# Side-chain swaps in a nanobody against an anti-sigma factor antagonist

Target, an anti-sigma factor antagonist from Actinomycetes: MRIRTESGIGHTTVSLAGRFDAHEIGDFRKVVDLLIGPGSATLRLDLSNVVFVDSSALAEMLRSQKAAKAVGGEVILVNVSDPVRIILELTELQQVFTLESRTDPTTTTTTTTTTTTTTTTS

Starting binder, a nanobody (VHH): QVQLVESGGGLVQAGGSLRLSCAASGSPYIIILEGWYRQAPGKQRELVAVIFANGFTYYADSVEGRSTISSDNAKNTVYLQLSSLKPEDTAVYYCNAITLSGGLDADDLSYWGQGTQVTVSS

A model of the two together, with the target as the first chain:
Amino acid sequence: MRIRTESGIGHTTVSLAGRFDAHEIGDFRKVVDLLIGPGSATLRLDLSNVVFVDSSALAEMLRSQKAAKAVGGEVILVNVSDPVRIILELTELQQVFTLESRTDPTTTTTTTTTTTTTTTTS
Amino acid sequence: QVQLVESGGGLVQAGGSLRLSCAASGSPYIIILEGWYRQAPGKQRELVAVIFANGFTYYADSVEGRSTISSDNAKNTVYLQLSSLKPEDTAVYYCNAITLSGGLDADDLSYWGQGTQVTVSS
Repeated sequence: MRIRTESGIGHTTVSLAGRFDAHEIGDFRKVVDLLIGPGSATLRLDLSNVVFVDSSALAEMLRSQKAAKAVGGEVILVNVSDPVRIILELTELQQVFTLESRTDPTTTTTTTTTTTTTTTTS
Repeated sequence: QVQLVESGGGLVQAGGSLRLSCAASGSPYIIILEGWYRQAPGKQRELVAVIFANGFTYYADSVEGRSTISSDNAKNTVYLQLSSLKPEDTAVYYCNAITLSGGLDADDLSYWGQGTQVTVSS
């Protein structure tokens, strides 16, 4: 799995590509733990290129949400791929996260930018 | 087939405590995730707590700090301890289990109990 980070105003975007499974938990956690802290508590997790997720990855996403909330932030799931969406629906755990639904890039990006004070530039 | 039987519900006074049990029986499938959910009349079913096979736990904000989910693998039973009960905790509480059956498929992996009523009076 590849992990990329990009800083934005009031948030950090973490983009994942490939399989998110038990082997990837250590690397993912290290990245998240470095990013969640004073001044940068909101994490946007881009899952558009995630082709597989297991229960260990799901547990780690929940751990990241708990860590972010502890410092006044949150984890936002962006562009949830079908494999990830199925697991979230199966467990009814999507209610734990803020999800940004994938639509036409112009419509979704414009609406998010208009609704919030400059928090979304991914 | 996994069968889930909830018990321990009933009428309790506000400020009191309750321990709900979810006993799993039937197939030798490996349970990878178990959770407690609740539904008050006229509301959507909401997460209360979840426990993963690796021991990770997650709690909804509404019960954080006054609930504990735990498992007894020898008895195939998951417990939800609720304390400092409030009238707004009144609901039907459902146990859910996700099993590993060879594929991640909504129809093959998720099992629900029939629910147990919890009523909190002043």

The site is largely helical and mixes hydrophobic with charged side chains. The binder's CDR2 loop covers one part, with Phe52, Phe56 and Tyr58 gathered around target Leu62. Its Leu33, Ile98 and Leu104 lie against the target's Ile87, Leu90 and Thr91 stretch, while framework Arg45 forms a salt bridge with target Glu92. Numbering is sequential along each chain, with no antibody scheme.

All structures and binding effects here are computed estimates that experiments would have to confirm. Each mutant is built from, and compared with, the incumbent, the best design so far.

## p.Phe56His

For p.Phe56His, predicted affinity declines sharply. In CDR2, Phe56 rests against target Ala59, Leu62 and Arg63; with histidine, the binder cannot be placed reliably. A smaller, more polar ring probably covers this patch poorly.

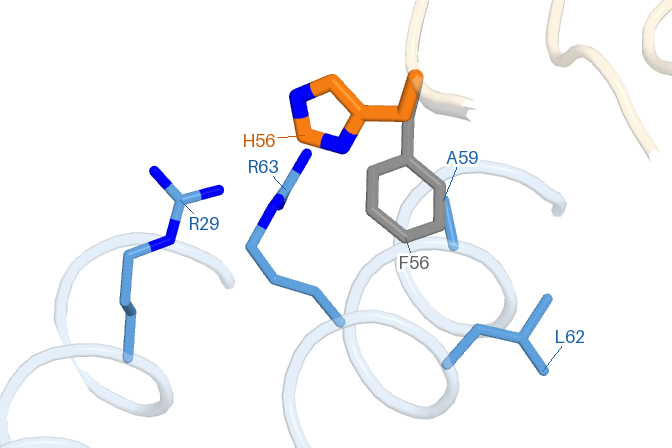
The p.Phe56His mutant laid onto the earlier pose near target Ala59, Leu62 and Arg63, with the old side chain gray, the new orange and target residues blue. In every panel, a dashed line is a polar contact in that particular model; the description keeps to bonds found in a majority of the models.

## p.Phe52Tyr and p.Ile98Phe

Together, p.Phe52Tyr and p.Ile98Phe are predicted to make the binder bind much worse. Phe52 had touched target Leu58, Ala59 and Leu62, and CDR3's Ile98 had touched Leu90 and Thr91. No dependable pose remains. Both swaps add bulk, and either could be responsible.

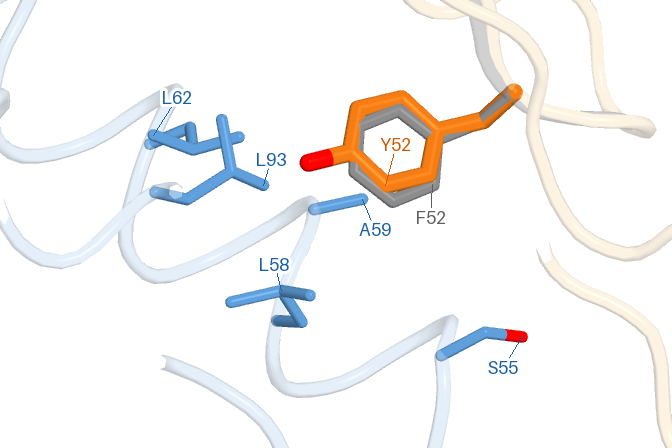
The p.Phe52Tyr swap laid onto the earlier pose, beside target Leu58, Ala59 and Leu62.

## p.Phe52Met and p.Ser110Thr

Combining p.Phe52Met and p.Ser110Thr presumably leaves the binder far inferior to the incumbent. Its placement becomes uncertain. Since CDR3's Ser110 only grazes target Leu90, losing the rigid Phe52 ring is the likelier cause, though neither swap is isolated.

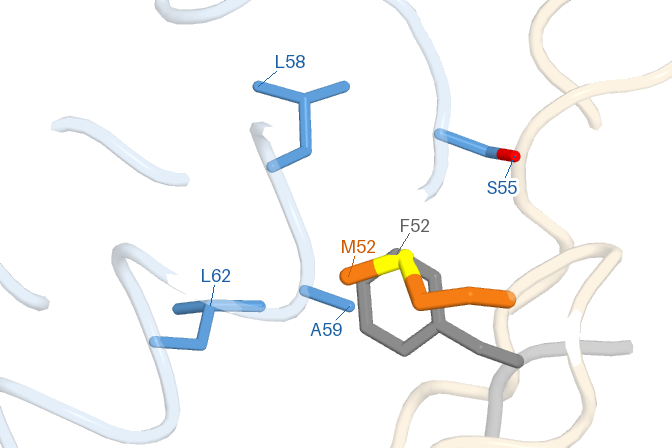
The p.Phe52Met swap with target Ser55, Leu58, Ala59 and Leu62.

## p.Phe56Glu

With p.Phe56Glu, computed affinity falls steeply. Glutamate might seem a natural partner for target Arg63, but no convincing complex emerges. As with histidine, the position seems to need hydrophobic cover for target Ala59 and Leu62.

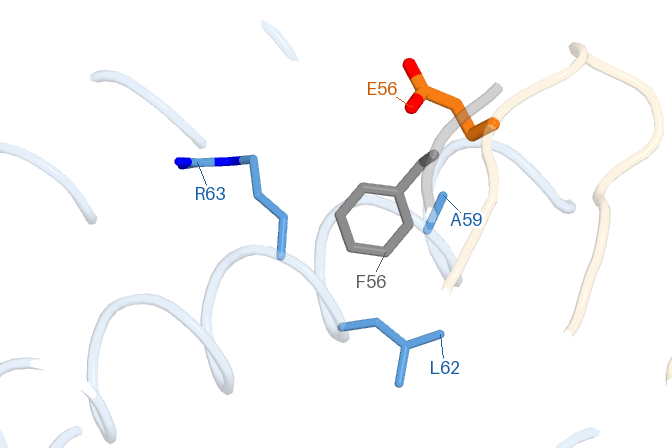
The p.Phe56Glu swap with target Ala59, Leu62 and Arg63.

## p.Leu104Ala and p.Asp108Tyr

The CDR3 swaps p.Leu104Ala and p.Asp108Tyr give much better predicted binding. Ala104 gives up leucine's contact with target Ile87. Where Asp108 had no lasting partner, Tyr108 lies against Ile87 and hydrogen-bonds to the target's Val53 backbone. Tyrosine plausibly does leucine's job while adding a polar anchor, but the credit belongs to the pair. This mutant becomes the incumbent.

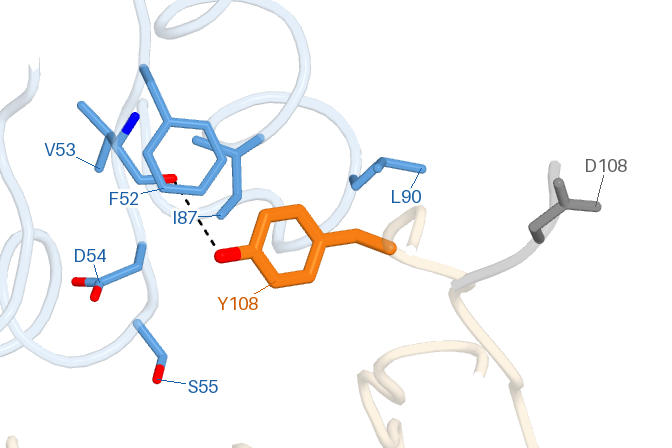
The p.Asp108Tyr swap near target Val53 and Ile87, with the old binder laid onto the new pose.

## p.Ile32Gln and p.Tyr58Asp

The pair p.Ile32Gln and p.Tyr58Asp is expected to bind less well than the incumbent. In CDR1, Gln32 keeps isoleucine's contact with target Ser55 and adds a hydrogen bond. Asp58 forms a salt bridge with target Lys66 but loses tyrosine's packing against Leu62 and Val96. Polar bonds, which compete with water, may not repay that loss.

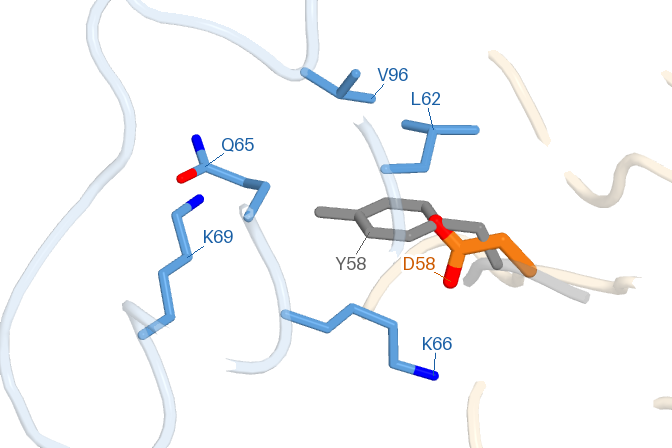
The p.Tyr58Asp swap with target Leu62, Lys66 and Val96.

## p.Tyr58Trp

For p.Tyr58Trp, modelled affinity drops heavily. Trp58 still meets target Leu62 and Val96. Elsewhere, binder Glu64 gains a salt bridge to target Lys66, and binder Leu47 stops packing against target Gln95. These changes hardly explain so large a fall; the bigger ring may fit awkwardly.

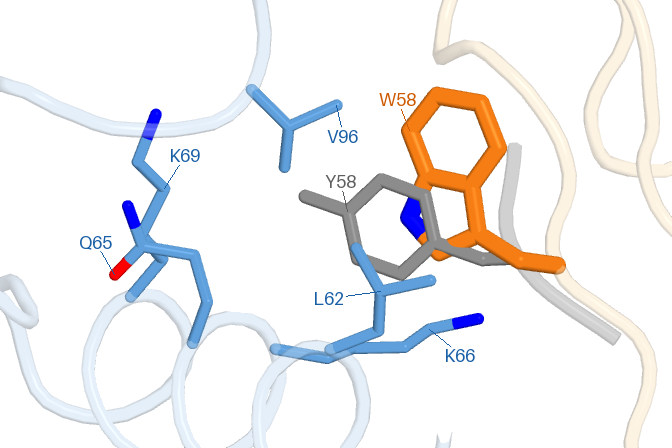
The p.Tyr58Trp swap with target Leu62, Lys66 and Val96.

## p.Ile32Phe and p.Phe52Asn

With p.Ile32Phe and p.Phe52Asn, the binder is predicted to bind worse. Phe32 reaches beyond target Ser55 to Asp54, Leu58 and Ile87, while Asn52 trades phenylalanine's packing for a hydrogen bond to the Ser55 backbone. The pose shifts: binder Asn54 and Glu64 gain polar contacts, but Leu47, Ile98 and Ser110 each lose an interaction. The new ring apparently cannot offset these losses.

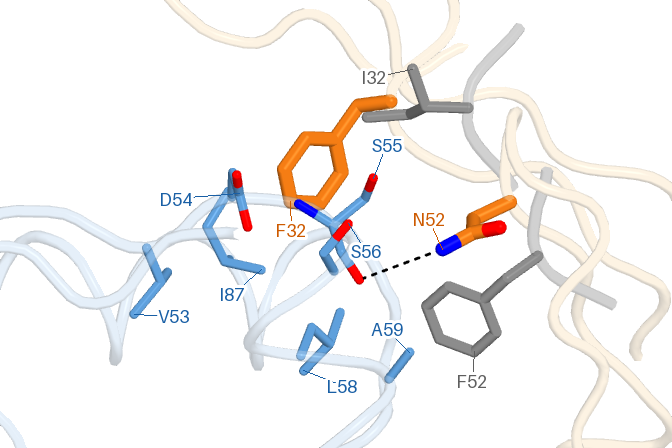
The p.Ile32Phe and p.Phe52Asn swaps with target Asp54, Ser55, Leu58 and Ile87.

## p.Phe56Glu and p.Ser110Asp

Making p.Phe56Glu and p.Ser110Asp together presumably puts the binder far behind the incumbent. Phe56 had covered target Ala59, Leu62 and Arg63, and Ser110 had hydrogen-bonded to the target's Leu90 backbone. The mutant finds no trustworthy pose. Glu56 alone did the same earlier, so this says little about Asp110.

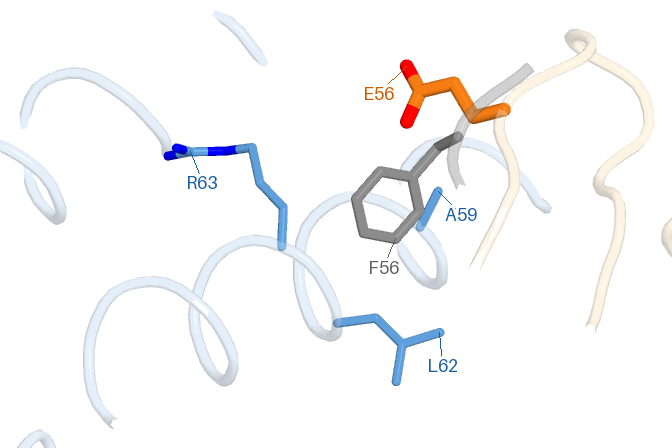
The p.Phe56Glu swap beside target Ala59, Leu62 and Arg63.

## p.Tyr58Phe

For p.Tyr58Phe, predicted affinity holds steady, and the incumbent stays. Phenylalanine keeps the contacts with target Leu62 and Val96, suggesting that the ring does the work and the hydroxyl is dispensable.

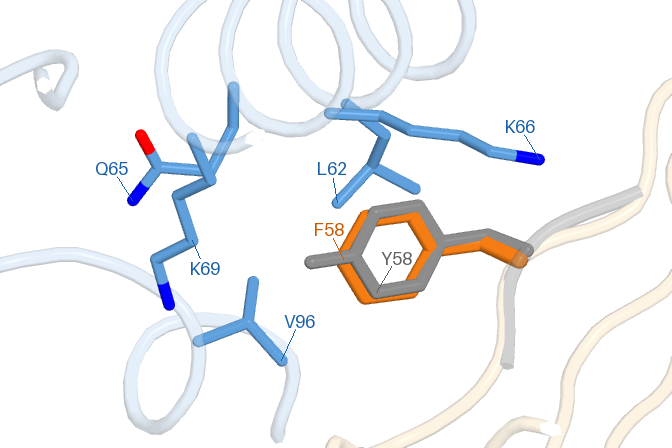
The p.Tyr58Phe swap with target Leu62, Lys66 and Val96.

## p.Phe52Trp

The p.Phe52Trp swap is computed to make binding much worse. Trp52 retains the contacts with target Ser55, Leu58, Ala59 and Leu62, and even adds a hydrogen bond to the Ser55 backbone. Contacts alone do not explain the result, but every replacement here is consistent with a spot closely matched to phenylalanine.

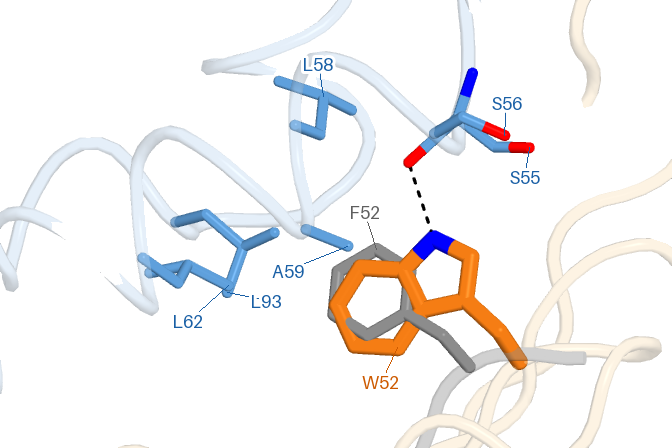
The p.Phe52Trp swap with target Ser55, Leu58, Ala59 and Leu62.

## p.Ile98Leu

In predicted binding, p.Ile98Leu makes the binder superior to the incumbent, which it replaces. Leucine touches target Leu90 and Thr91 just as isoleucine did, and binder Arg45 gains a backbone hydrogen bond with target Gln95. Moving the side chain's branch point outward may let the surfaces settle together better.

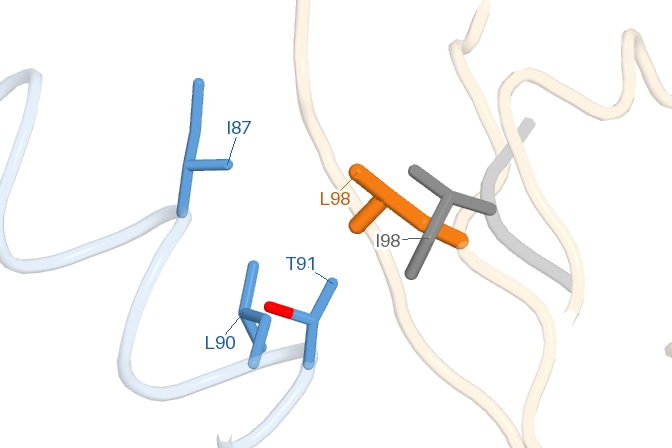
The p.Ile98Leu swap with target Ile87, Leu90 and Thr91.

## p.Leu33His and p.Tyr58Arg

For p.Leu33His with p.Tyr58Arg, modelled affinity declines greatly. In CDR1, His33 still touches target Thr91, but the binder adopts a different pose. Arg58 leaves target Leu62 and Val96 for Glu89, Leu90 and a salt bridge with Glu92. Losing the ring may unseat the binder, although His33 could contribute.

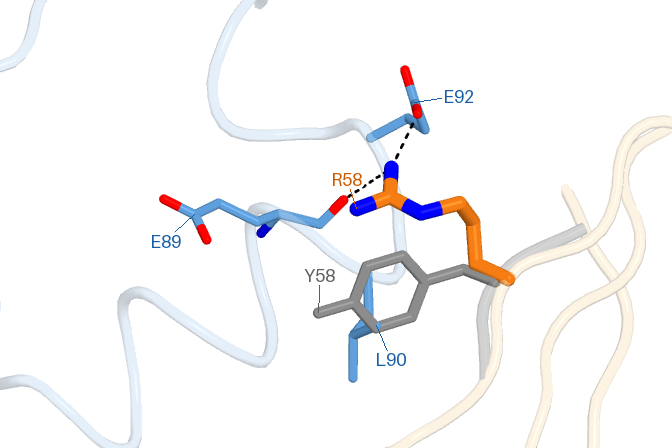
The p.Tyr58Arg swap near target Glu89, Leu90 and Glu92, with the old binder laid onto the new pose.

## p.Asn54Phe and p.Tyr58Phe

Together, p.Asn54Phe and p.Tyr58Phe are predicted to make the binder bind better. Asn54 had no stable partner, whereas Phe54 extends CDR2's aromatic surface over target Ser55, Ser56 and Ala59. Phe58 keeps its hold on target Leu62 and Val96. Because that swap alone was neutral earlier, Phe54 probably supplies the gain. Both are carried forward.

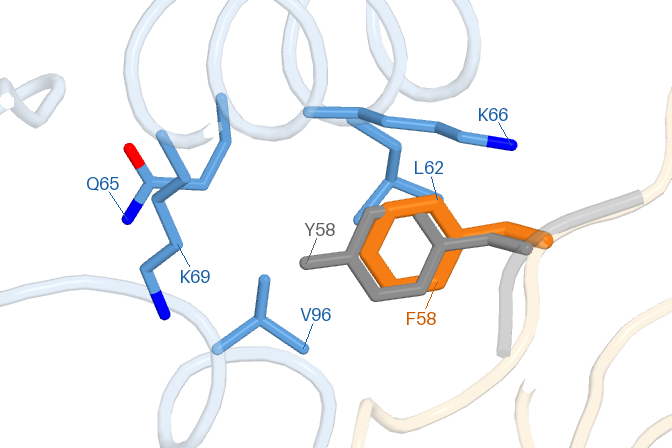
The p.Tyr58Phe swap beside target Leu62, Lys66 and Val96.

## p.Asp107Ile

The p.Asp107Ile swap presumably leaves binding on par with the incumbent, and is not kept. Neither side chain at this CDR3 position engages the target consistently. Binder Asn96 gains a hydrogen bond to the target's Leu90 backbone, without evident benefit.

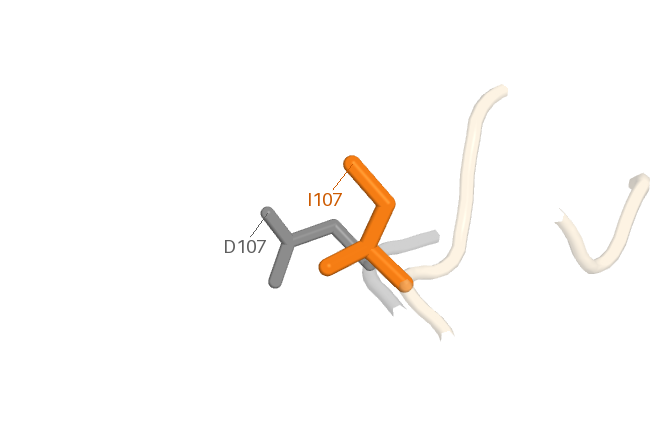
The p.Asp107Ile swap, with no target residue close enough to draw.

## p.Thr99Val and p.Asp105Pro

With p.Thr99Val and p.Asp105Pro, computed affinity is essentially unchanged, so the incumbent remains. Neither CDR3 position makes lasting contact with the target before or after, which probably explains the indifference.

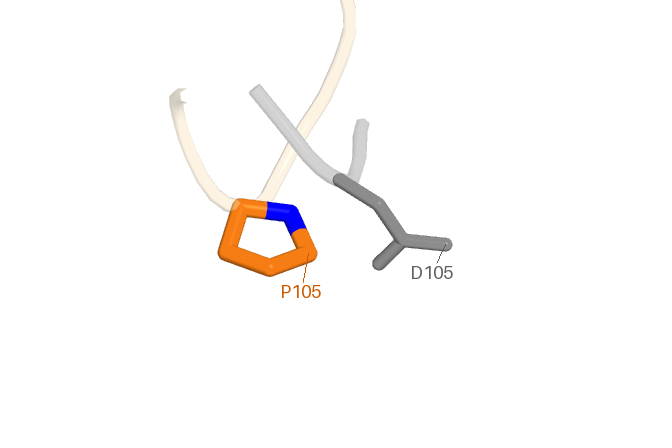
The p.Asp105Pro swap, with no target residue within drawing range.

## The final design

The best design carries p.Asn54Phe, p.Tyr58Phe, p.Ile98Leu, p.Leu104Ala and p.Asp108Tyr. Its interface is confidently modelled, and its predicted binding far exceeds that of the starting binder.

Final sequence: QVQLVESGGGLVQAGGSLRLSCAASGSPYIIILEGWYRQAPGKQRELVAVIFAFGFTFYADSVEGRSTISSDNAKNTVYLQLSSLKPEDTAVYYCNALTLSGGADADYLSYWGQGTQVTVSS

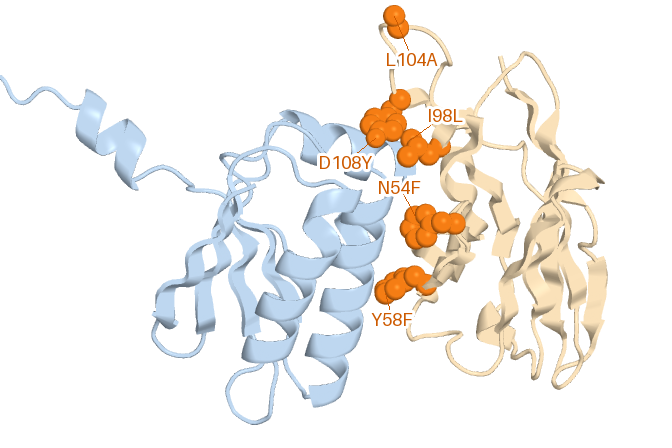
The whole final complex, with the target pale blue, the binder pale orange and side chains that differ from the start as orange spheres.

## What this target wants from a binder

The predictions favor aromatic cover over the target helix that carries Ala59 and Leu62: phenylalanine at binder positions 52, 54 and 56, and phenylalanine or tyrosine at 58. Around target Ile87, Leu90 and Thr91, they favor leucine at binder 98 and tyrosine at 108, the latter paired with alanine at 104.

Binder Tyr37, Arg45, Leu47 and Trp112 hold the target's Thr91 to Gln95 stretch throughout the kept designs, though none was varied. Binder positions 99, 105 and 107 appear tolerant but offer little.

The predictions argue against tryptophan at binder 52 or 58, and against trading the CDR2 rings for polar or charged side chains, even where a salt bridge becomes possible. They favor keeping the hydrophobic packing intact and extending it from positions that were making no contact.